# Side-chain changes in a minibinder against Geodia barretti cathepsin L

The starting design was an 81-residue minibinder against cathepsin L from the sponge Geodia barretti. All structures and effects on binding described here came from computational prediction, not from experiments.

Target sequence: MSGSVAVPTGDEKELQAAVASVGPVAVAVDGRNKAFRYYSSGVYDASRCSSSNIQHAMVVTGYGTFSGKDYWLVKNSWGSHWGMEGYILMSRNQYNQCGIATDASYPTL

Starting binder sequence: MFDEVIEASELKGVKATMPLDEIVKLVGEHLGGREFEVIDADADGTYVEARSKDGKLKMRVYRLPNEALNNPTVLIRIFEA

Predicted starting complex, target first:
Amino acid sequence: MSGSVAVPTGDEKELQAAVASVGPVAVAVDGRNKAFRYYSSGVYDASRCSSSNIQHAMVVTGYGTFSGKDYWLVKNSWGSHWGMEGYILMSRNQYNQCGIATDASYPTL
Amino acid sequence: MFDEVIEASELKGVKATMPLDEIVKLVGEHLGGREFEVIDADADGTYVEARSKDGKLKMRVYRLPNEALNNPTVLIRIFEA
Repeated sequence: MSGSVAVPTGDEKELQAAVASVGPVAVAVDGRNKAFRYYSSGVYDASRCSSSNIQHAMVVTGYGTFSGKDYWLVKNSWGSHWGMEGYILMSRNQYNQCGIATDASYPTL
Repeated sequence: MFDEVIEASELKGVKATMPLDEIVKLVGEHLGGREFEVIDADADGTYVEARSKDGKLKMRVYRLPNEALNNPTVLIRIFEA
């Protein structure tokens, strides 16, 4: 039986280490904001979202920095027409914005 | 209806660090030798859009920095024009 490993809750440094070592990491975010639904490009920086009321599952596949903004490279499940060919760049190292690191995990095996 | 997204790493002979117009050309070769013409590009080499010369397909290519891989993630969407 295989299991899963949870990233320490809210710890974006540990999330970054997990993504670097194992690749894809399952996350849940607060995706209720209309700005998220209508996202098209750029680094998503929500003025209001919850770090604890998370309900929208996605997969973090990488991270980077663009124009001084740290981001997570995140794959959504709403098809290729949403966002950047189905991906969103979400703010990273901004106080666990939208709960990106609140409930992150990856499988073992 | 044709609408697919692939990563450059999935295509033999395509490197994520190549100029994006070269990636467009190689993808066209994988699509039965189709010739694509770049119709839009950004100044920084992170985005191009192309259309096949028969007018039936479009391609969008994004190069997204990805420090986890020490290599950019290149997303290639091919869809009906």

The binder met the target with three strands and a loop. On strand 1, D3 and E7 hydrogen-bonded to target S80 and Y87, respectively. On strand 4, Y62 lay against target M84 and E85. On strand 5, T73 touched target L73, L75 touched target Y87, and R77 rested on target S80 while forming a salt bridge with target E85.

In the binder's loop, the P65 backbone hydrogen-bonded to target Y71, and N66 bonded to the backbone of target T61 and Y63. Binder E67 paired backbone to backbone with target Y63, and binder A68 sat against target V19 and Y63.

Each variant was built on the best design so far and compared with it. Changes were carried forward only where stated.

## 1. D3E

D3E was predicted to destabilize the complex. On binder strand 1, D3 had hydrogen-bonded to target S80, but the variant could not be placed reliably. Glutamate keeps the charge and adds a methylene, so its reach may have been a poorer fit.

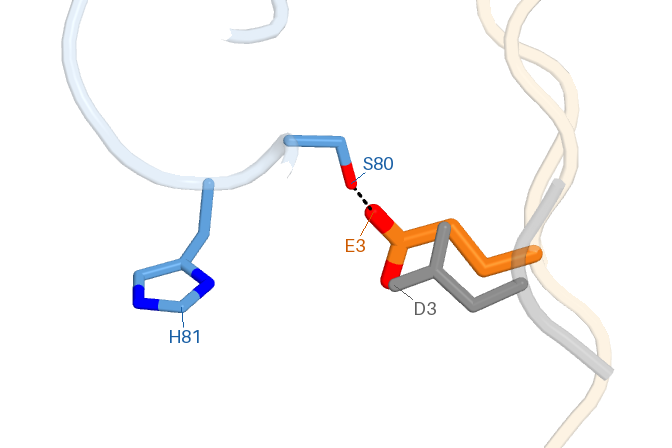
D3E near target S80 and H81, with the old side chain gray, the new one orange and target residues blue. Throughout, dashed lines are the polar contacts of just the one model drawn; the text counts only contacts that most of the models share.

## 2. D3P+E67S

With D3P+E67S, predicted binding was weaker. Proline removed the side chain that had bonded to target S80, while serine shortened a loop residue that had lain against target Y63 and G64. The pose was uncertain, and the two effects could not be separated.

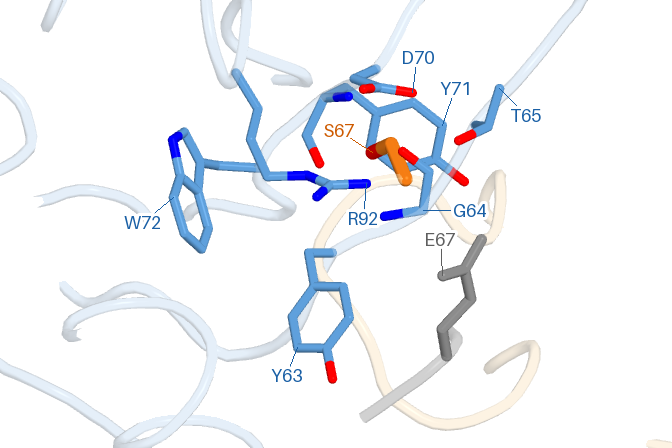
E67S laid onto the earlier pose, with target residues including Y63, G64 and R92.

## 3. N66P

N66P was predicted to diminish binding. The loop asparagine had touched target G62 and bonded to the backbone of target T61 and Y63. No dependable pose emerged, plausibly because proline lacks the side-chain amide for those bonds.

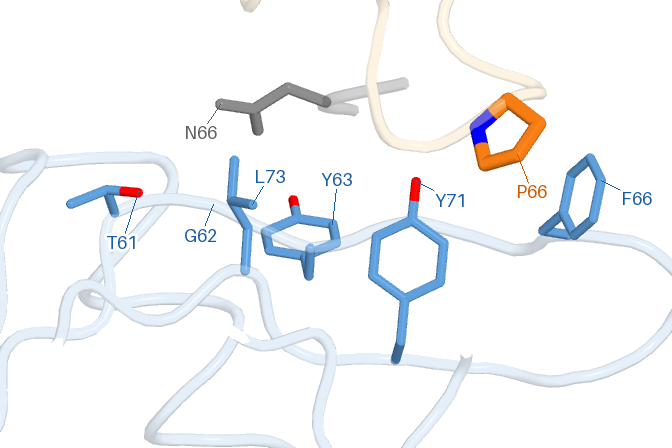
N66P superimposed on the earlier pose, near target T61, G62 and Y63.

## 4. E7D

Predicted binding was weaker after E7D. Binder E7 had hydrogen-bonded to target Y87. The shorter aspartate may have missed that partner while offering nothing in return, though the variant's placement was too uncertain to tell.

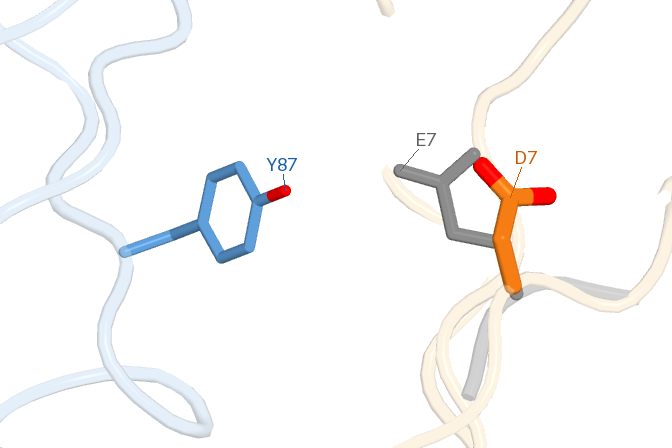
E7D laid onto the earlier pose beside target Y87.

## 5. E7W+T73Y

E7W+T73Y was predicted to destabilize the complex. Large aromatic rings replaced the strand 1 glutamate that had bonded to target Y87 and the strand 5 threonine that had touched target L73. Crowding was possible, but there was no trustworthy pose, and neither change was tried alone.

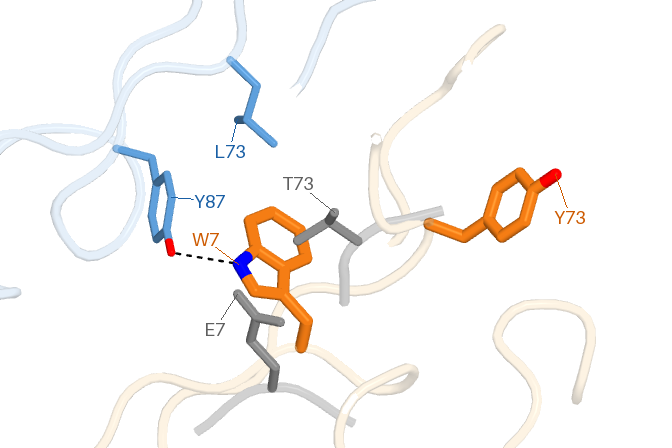
T73Y and E7W with target L73 and Y87.

## 6. R60E

R60E gave weaker predicted binding. On binder strand 4, R60 had only grazed target E85. Reversing its charge may have introduced repulsion from that glutamate, although the new contacts could not be established.

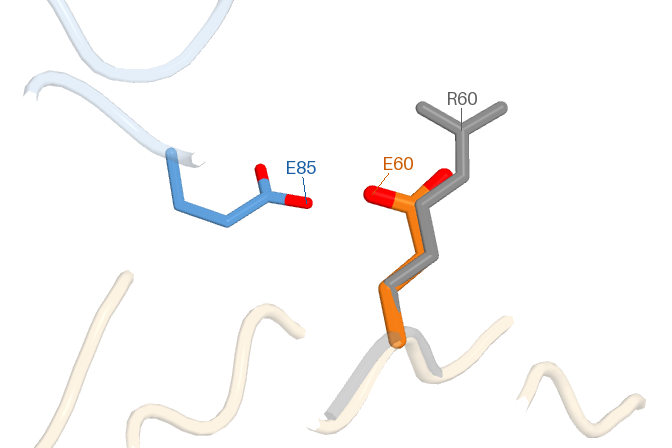
R60E superimposed on the earlier pose beside target E85.

## 7. V5T+E7L

V5T+E7L was predicted to boost binding greatly. On strand 1, V5 had scarcely reached target S80 and E85. Threonine is similar in size but carries a hydroxyl, and T5 hydrogen-bonded to target S80 through both backbone and side chain. It also lay against target E85 and bonded to its backbone.

Meanwhile, binder L7 gave up the hydrogen bond to target Y87 and only brushed it, and binder D3 lost its bond to target S80. The new threonine bonds probably outweighed these losses, but no variant isolated either change. Both were carried forward.

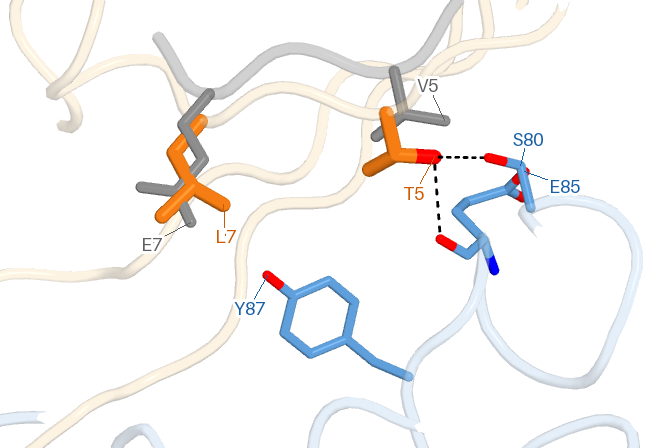
V5T and E7L with target S80, E85 and Y87.

## 8. L64I

With L64I, predicted binding was stronger. The strand 4 leucine had made only glancing contact with target Y71, L73, M84 and L89, whereas isoleucine settled against the first three. Branching closer to the backbone seemed to fit this hydrophobic patch more snugly. L64I joined the best design so far.

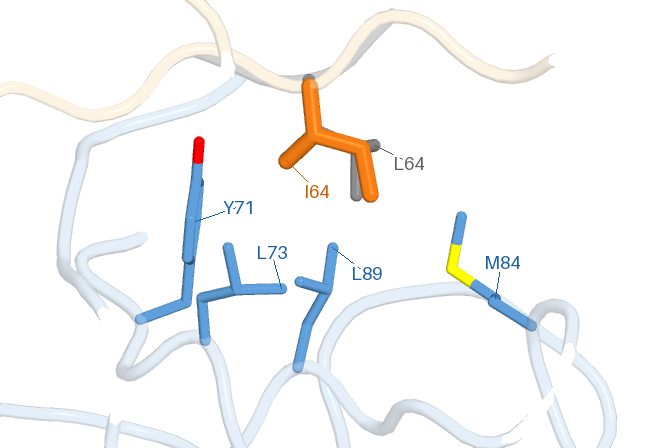
L64I with target Y71, L73, M84 and L89.

## 9. I64Y

I64Y was predicted to destabilize the complex severely. The isoleucine's fit against target Y71, L73 and M84 gave way to an unreliable pose. Tyrosine was perhaps too bulky for a patch that had accommodated both leucine and isoleucine.

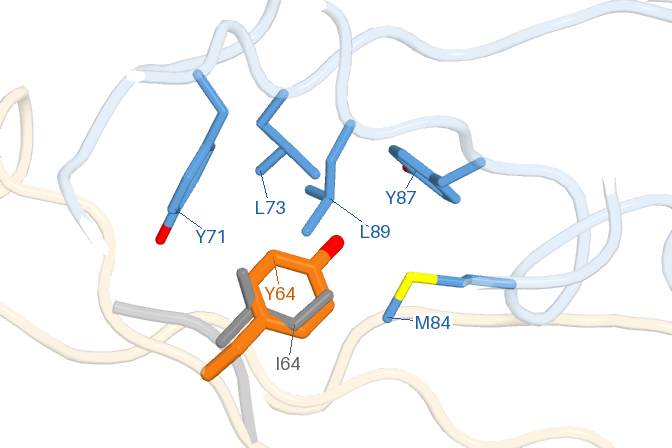
I64Y with target Y71, L73, M84, Y87 and L89.

## 10. E4N+L75P

Predicted binding was much weaker with E4N+L75P. Binder position 4 hardly touched target S80 before or after. On strand 5, P75 kept the leucine's contact with target Y87 and added target E85, while binder L7 and N66 gained contact with target Y87 and L73, respectively. However, binder R77 lost its salt bridge to target E85. Proline lacks a backbone NH and may have disturbed the strand, though a contribution from E4N could not be excluded.

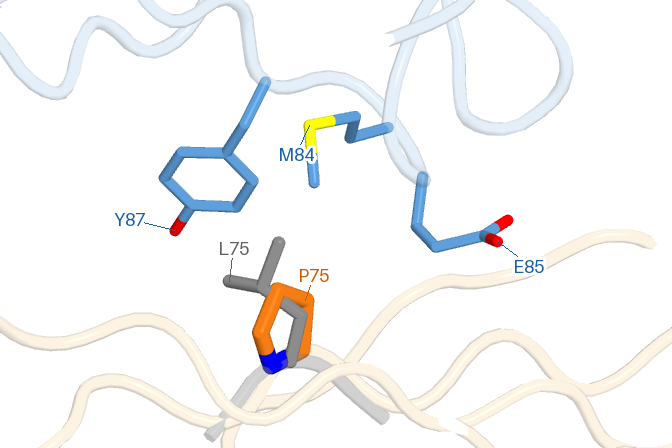
L75P with target M84, E85 and Y87.

## 11. N66R

N66R was predicted to diminish binding sharply. The loop asparagine had bonded to the backbone of target T61 and Y63, and the variant had no well-defined placement. Arginine can donate hydrogen bonds too, but was probably too long to reproduce that geometry.

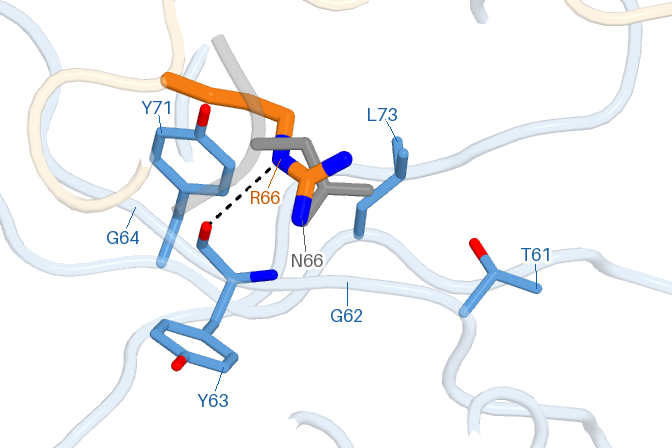
N66R with target residues including T61, G62 and Y63.

## 12. Y62R

Y62R was predicted to stabilize the complex substantially. The strand 4 tyrosine had rested on target M84 and E85. Arginine kept the methionine contact and formed a salt bridge with the glutamate, suggesting that its aliphatic stem and charged tip suited this mixed surface. Binder L75 also gained contact with target E85, while binder R77 lost its own salt bridge there. Y62R was kept alongside V5T+E7L+L64I.

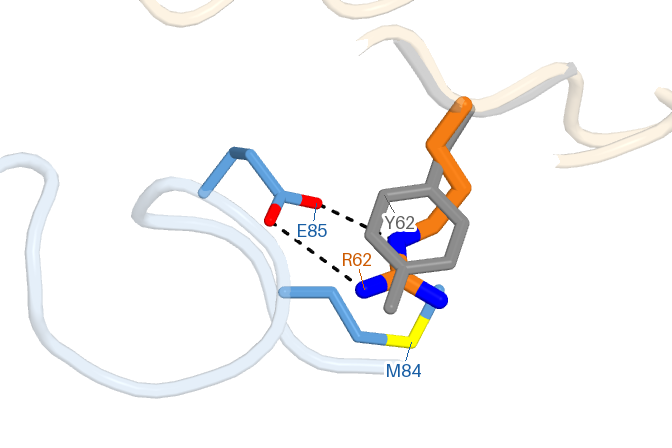
Y62R with target M84 and E85.

## 13. E67L

E67L made predicted binding much weaker. In the loop, E67 had lain against target Y63 and G64 and shared a backbone hydrogen bond with the former. Leucine could in principle keep that bond, so these contacts did not explain the loss, and the variant's pose was too doubtful to help.

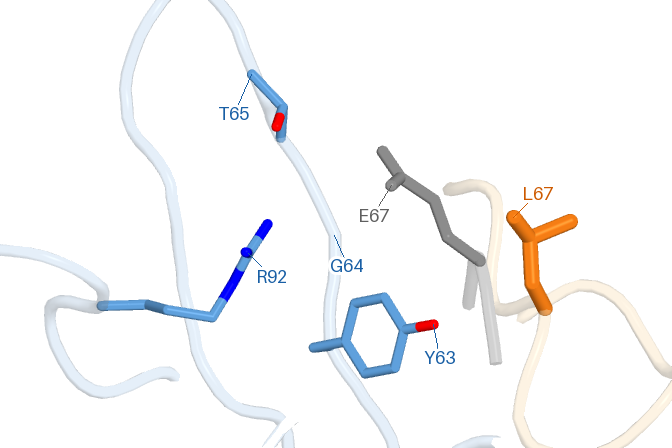
E67L with target Y63, G64, T65 and R92.

## 14. R62V+N66I

R62V+N66I was predicted to destabilize the complex greatly. Nonpolar side chains replaced both the arginine that paired with target E85 and the asparagine that bonded to target T61 and Y63. No reliable arrangement was found, and either loss or both could have been responsible.

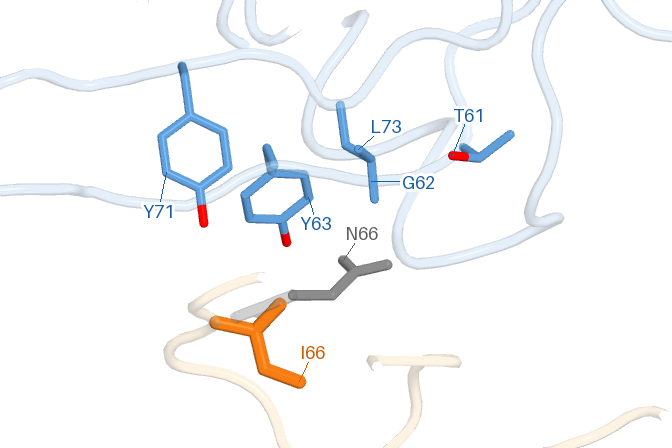
N66I laid onto the earlier pose, near target T61, G62 and Y63.

## 15. N66T

With N66T, predicted binding was far weaker. Threonine lost the bonds to target T61 and Y63 and merely skimmed target G64, T65 and Y71. Binder E67 also let go of target Y63, and binder I64 of target L73. New contacts from binder T5, I64 and P65 to target Y87, L89 and F66, respectively, apparently did not compensate. Polarity alone seemed insufficient without the reach and geometry of the asparagine amide.

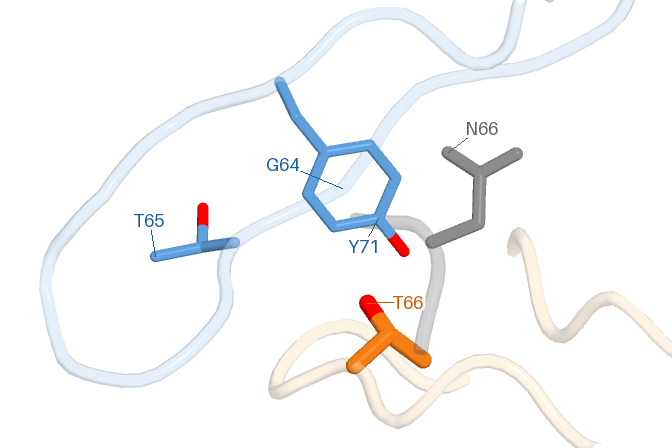
N66T with target G64, T65 and Y71, the old binder laid onto the new pose.

## 16. E4L

E4L left predicted binding essentially unchanged. Both side chains at this strand 1 position made only marginal contact with target S80, which may be why exchanging a charged group for a hydrophobic one mattered little. The best design so far retained E4.

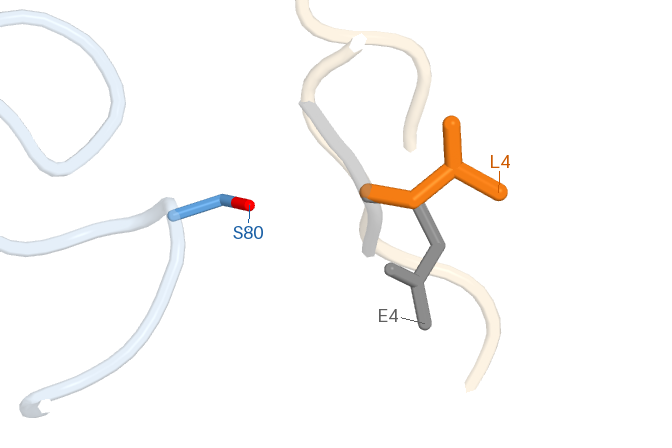
E4L beside target S80.

## 17. A68Y

A68Y was predicted to diminish binding markedly. The loop alanine had nestled against target V19 and Y63, whereas tyrosine lay on target T65 in a shifted pose. Binder T5 lost its backbone bond to target S80, binder N66 its bond to target T61, and binder I64 its contact with target L73. In exchange, binder T5 and L7 met target Y87, and binder I64 met target L89. The ring was probably too large for the alanine's site.

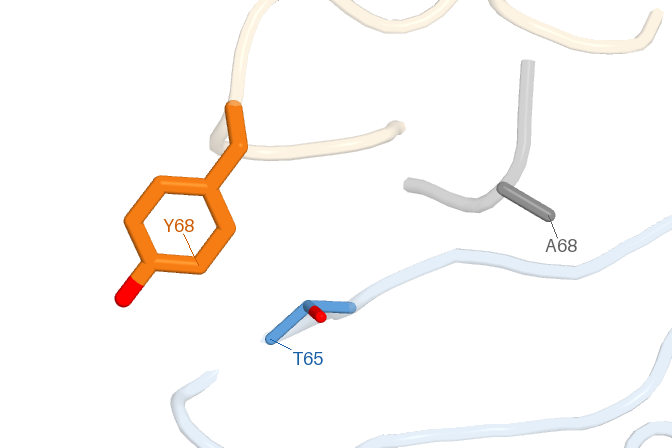
A68Y with target T65, the old binder superimposed on the new pose.

## 18. E67P

Predicted binding was much weaker after E67P. The glutamate's backbone bond to target Y63 and its contacts with target Y63 and G64 gave way to a faint touch on target T65. Binder N66 also lost contact with target G62. Proline's rigid ring and missing NH may have disrupted the loop, although the leucine variant suggested that the glutamate side chain mattered too.

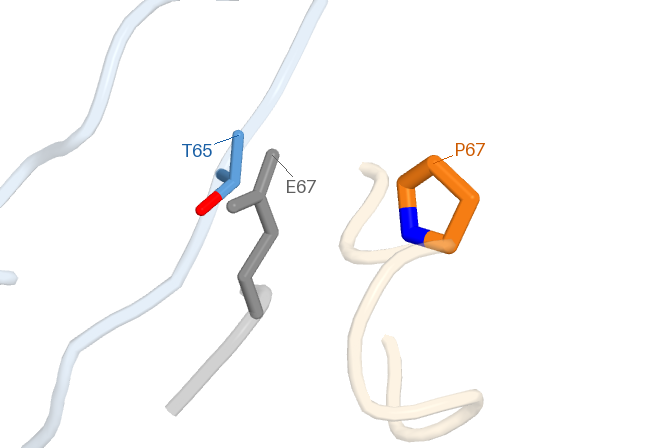
E67P with target T65, the old binder laid onto the new pose.

## The best design and what the predictions favor

The best design overall carried V5T+E7L+Y62R+L64I. Its predicted binding was much stronger than that of the starting design, and its interface was modelled with confidence.

Final binder sequence: MFDETILASELKGVKATMPLDEIVKLVGEHLGGREFEVIDADADGTYVEARSKDGKLKMRVRRIPNEALNNPTVLIRIFEA

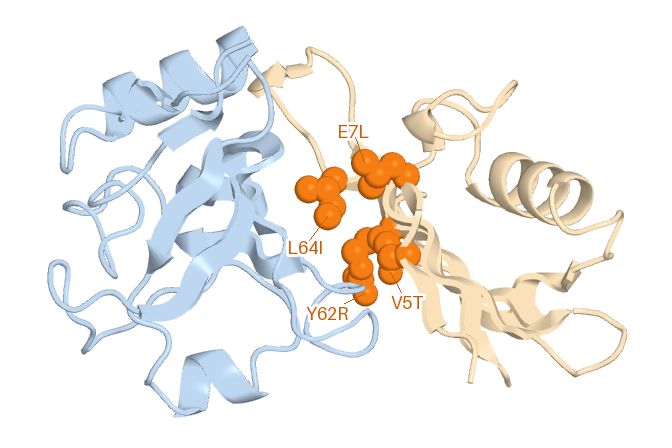
The whole final complex, with the target pale blue, the binder pale orange and side chains that differ from the start as orange spheres.

On the binder's strands, the predictions favor a small hydrogen-bonding residue at position 5, facing target S80 and E85, though threonine was only introduced together with L7. They favor arginine at 62 for target M84 and E85, and a compact, branched hydrophobic residue at 64, isoleucine in particular, for target Y71, L73 and M84. Binder R60, L75 and R77 added further contacts around target E85, and binder T73 rested on target L73.

In the binder's loop, the predictions favor the original residues: asparagine at 66 for bonds to the target backbone, glutamate at 67 along target Y63 and G64, and a small alanine at 68 against target V19 and Y63. Binder P65, which bonded to target Y71, was never varied. The predictions argue against tyrosine at binder positions 64 or 68, negative charge at 60, and proline at 66, 67 and probably 75. Even charge-preserving changes call for care, since D3E and E7D each weakened the starting design's predicted binding.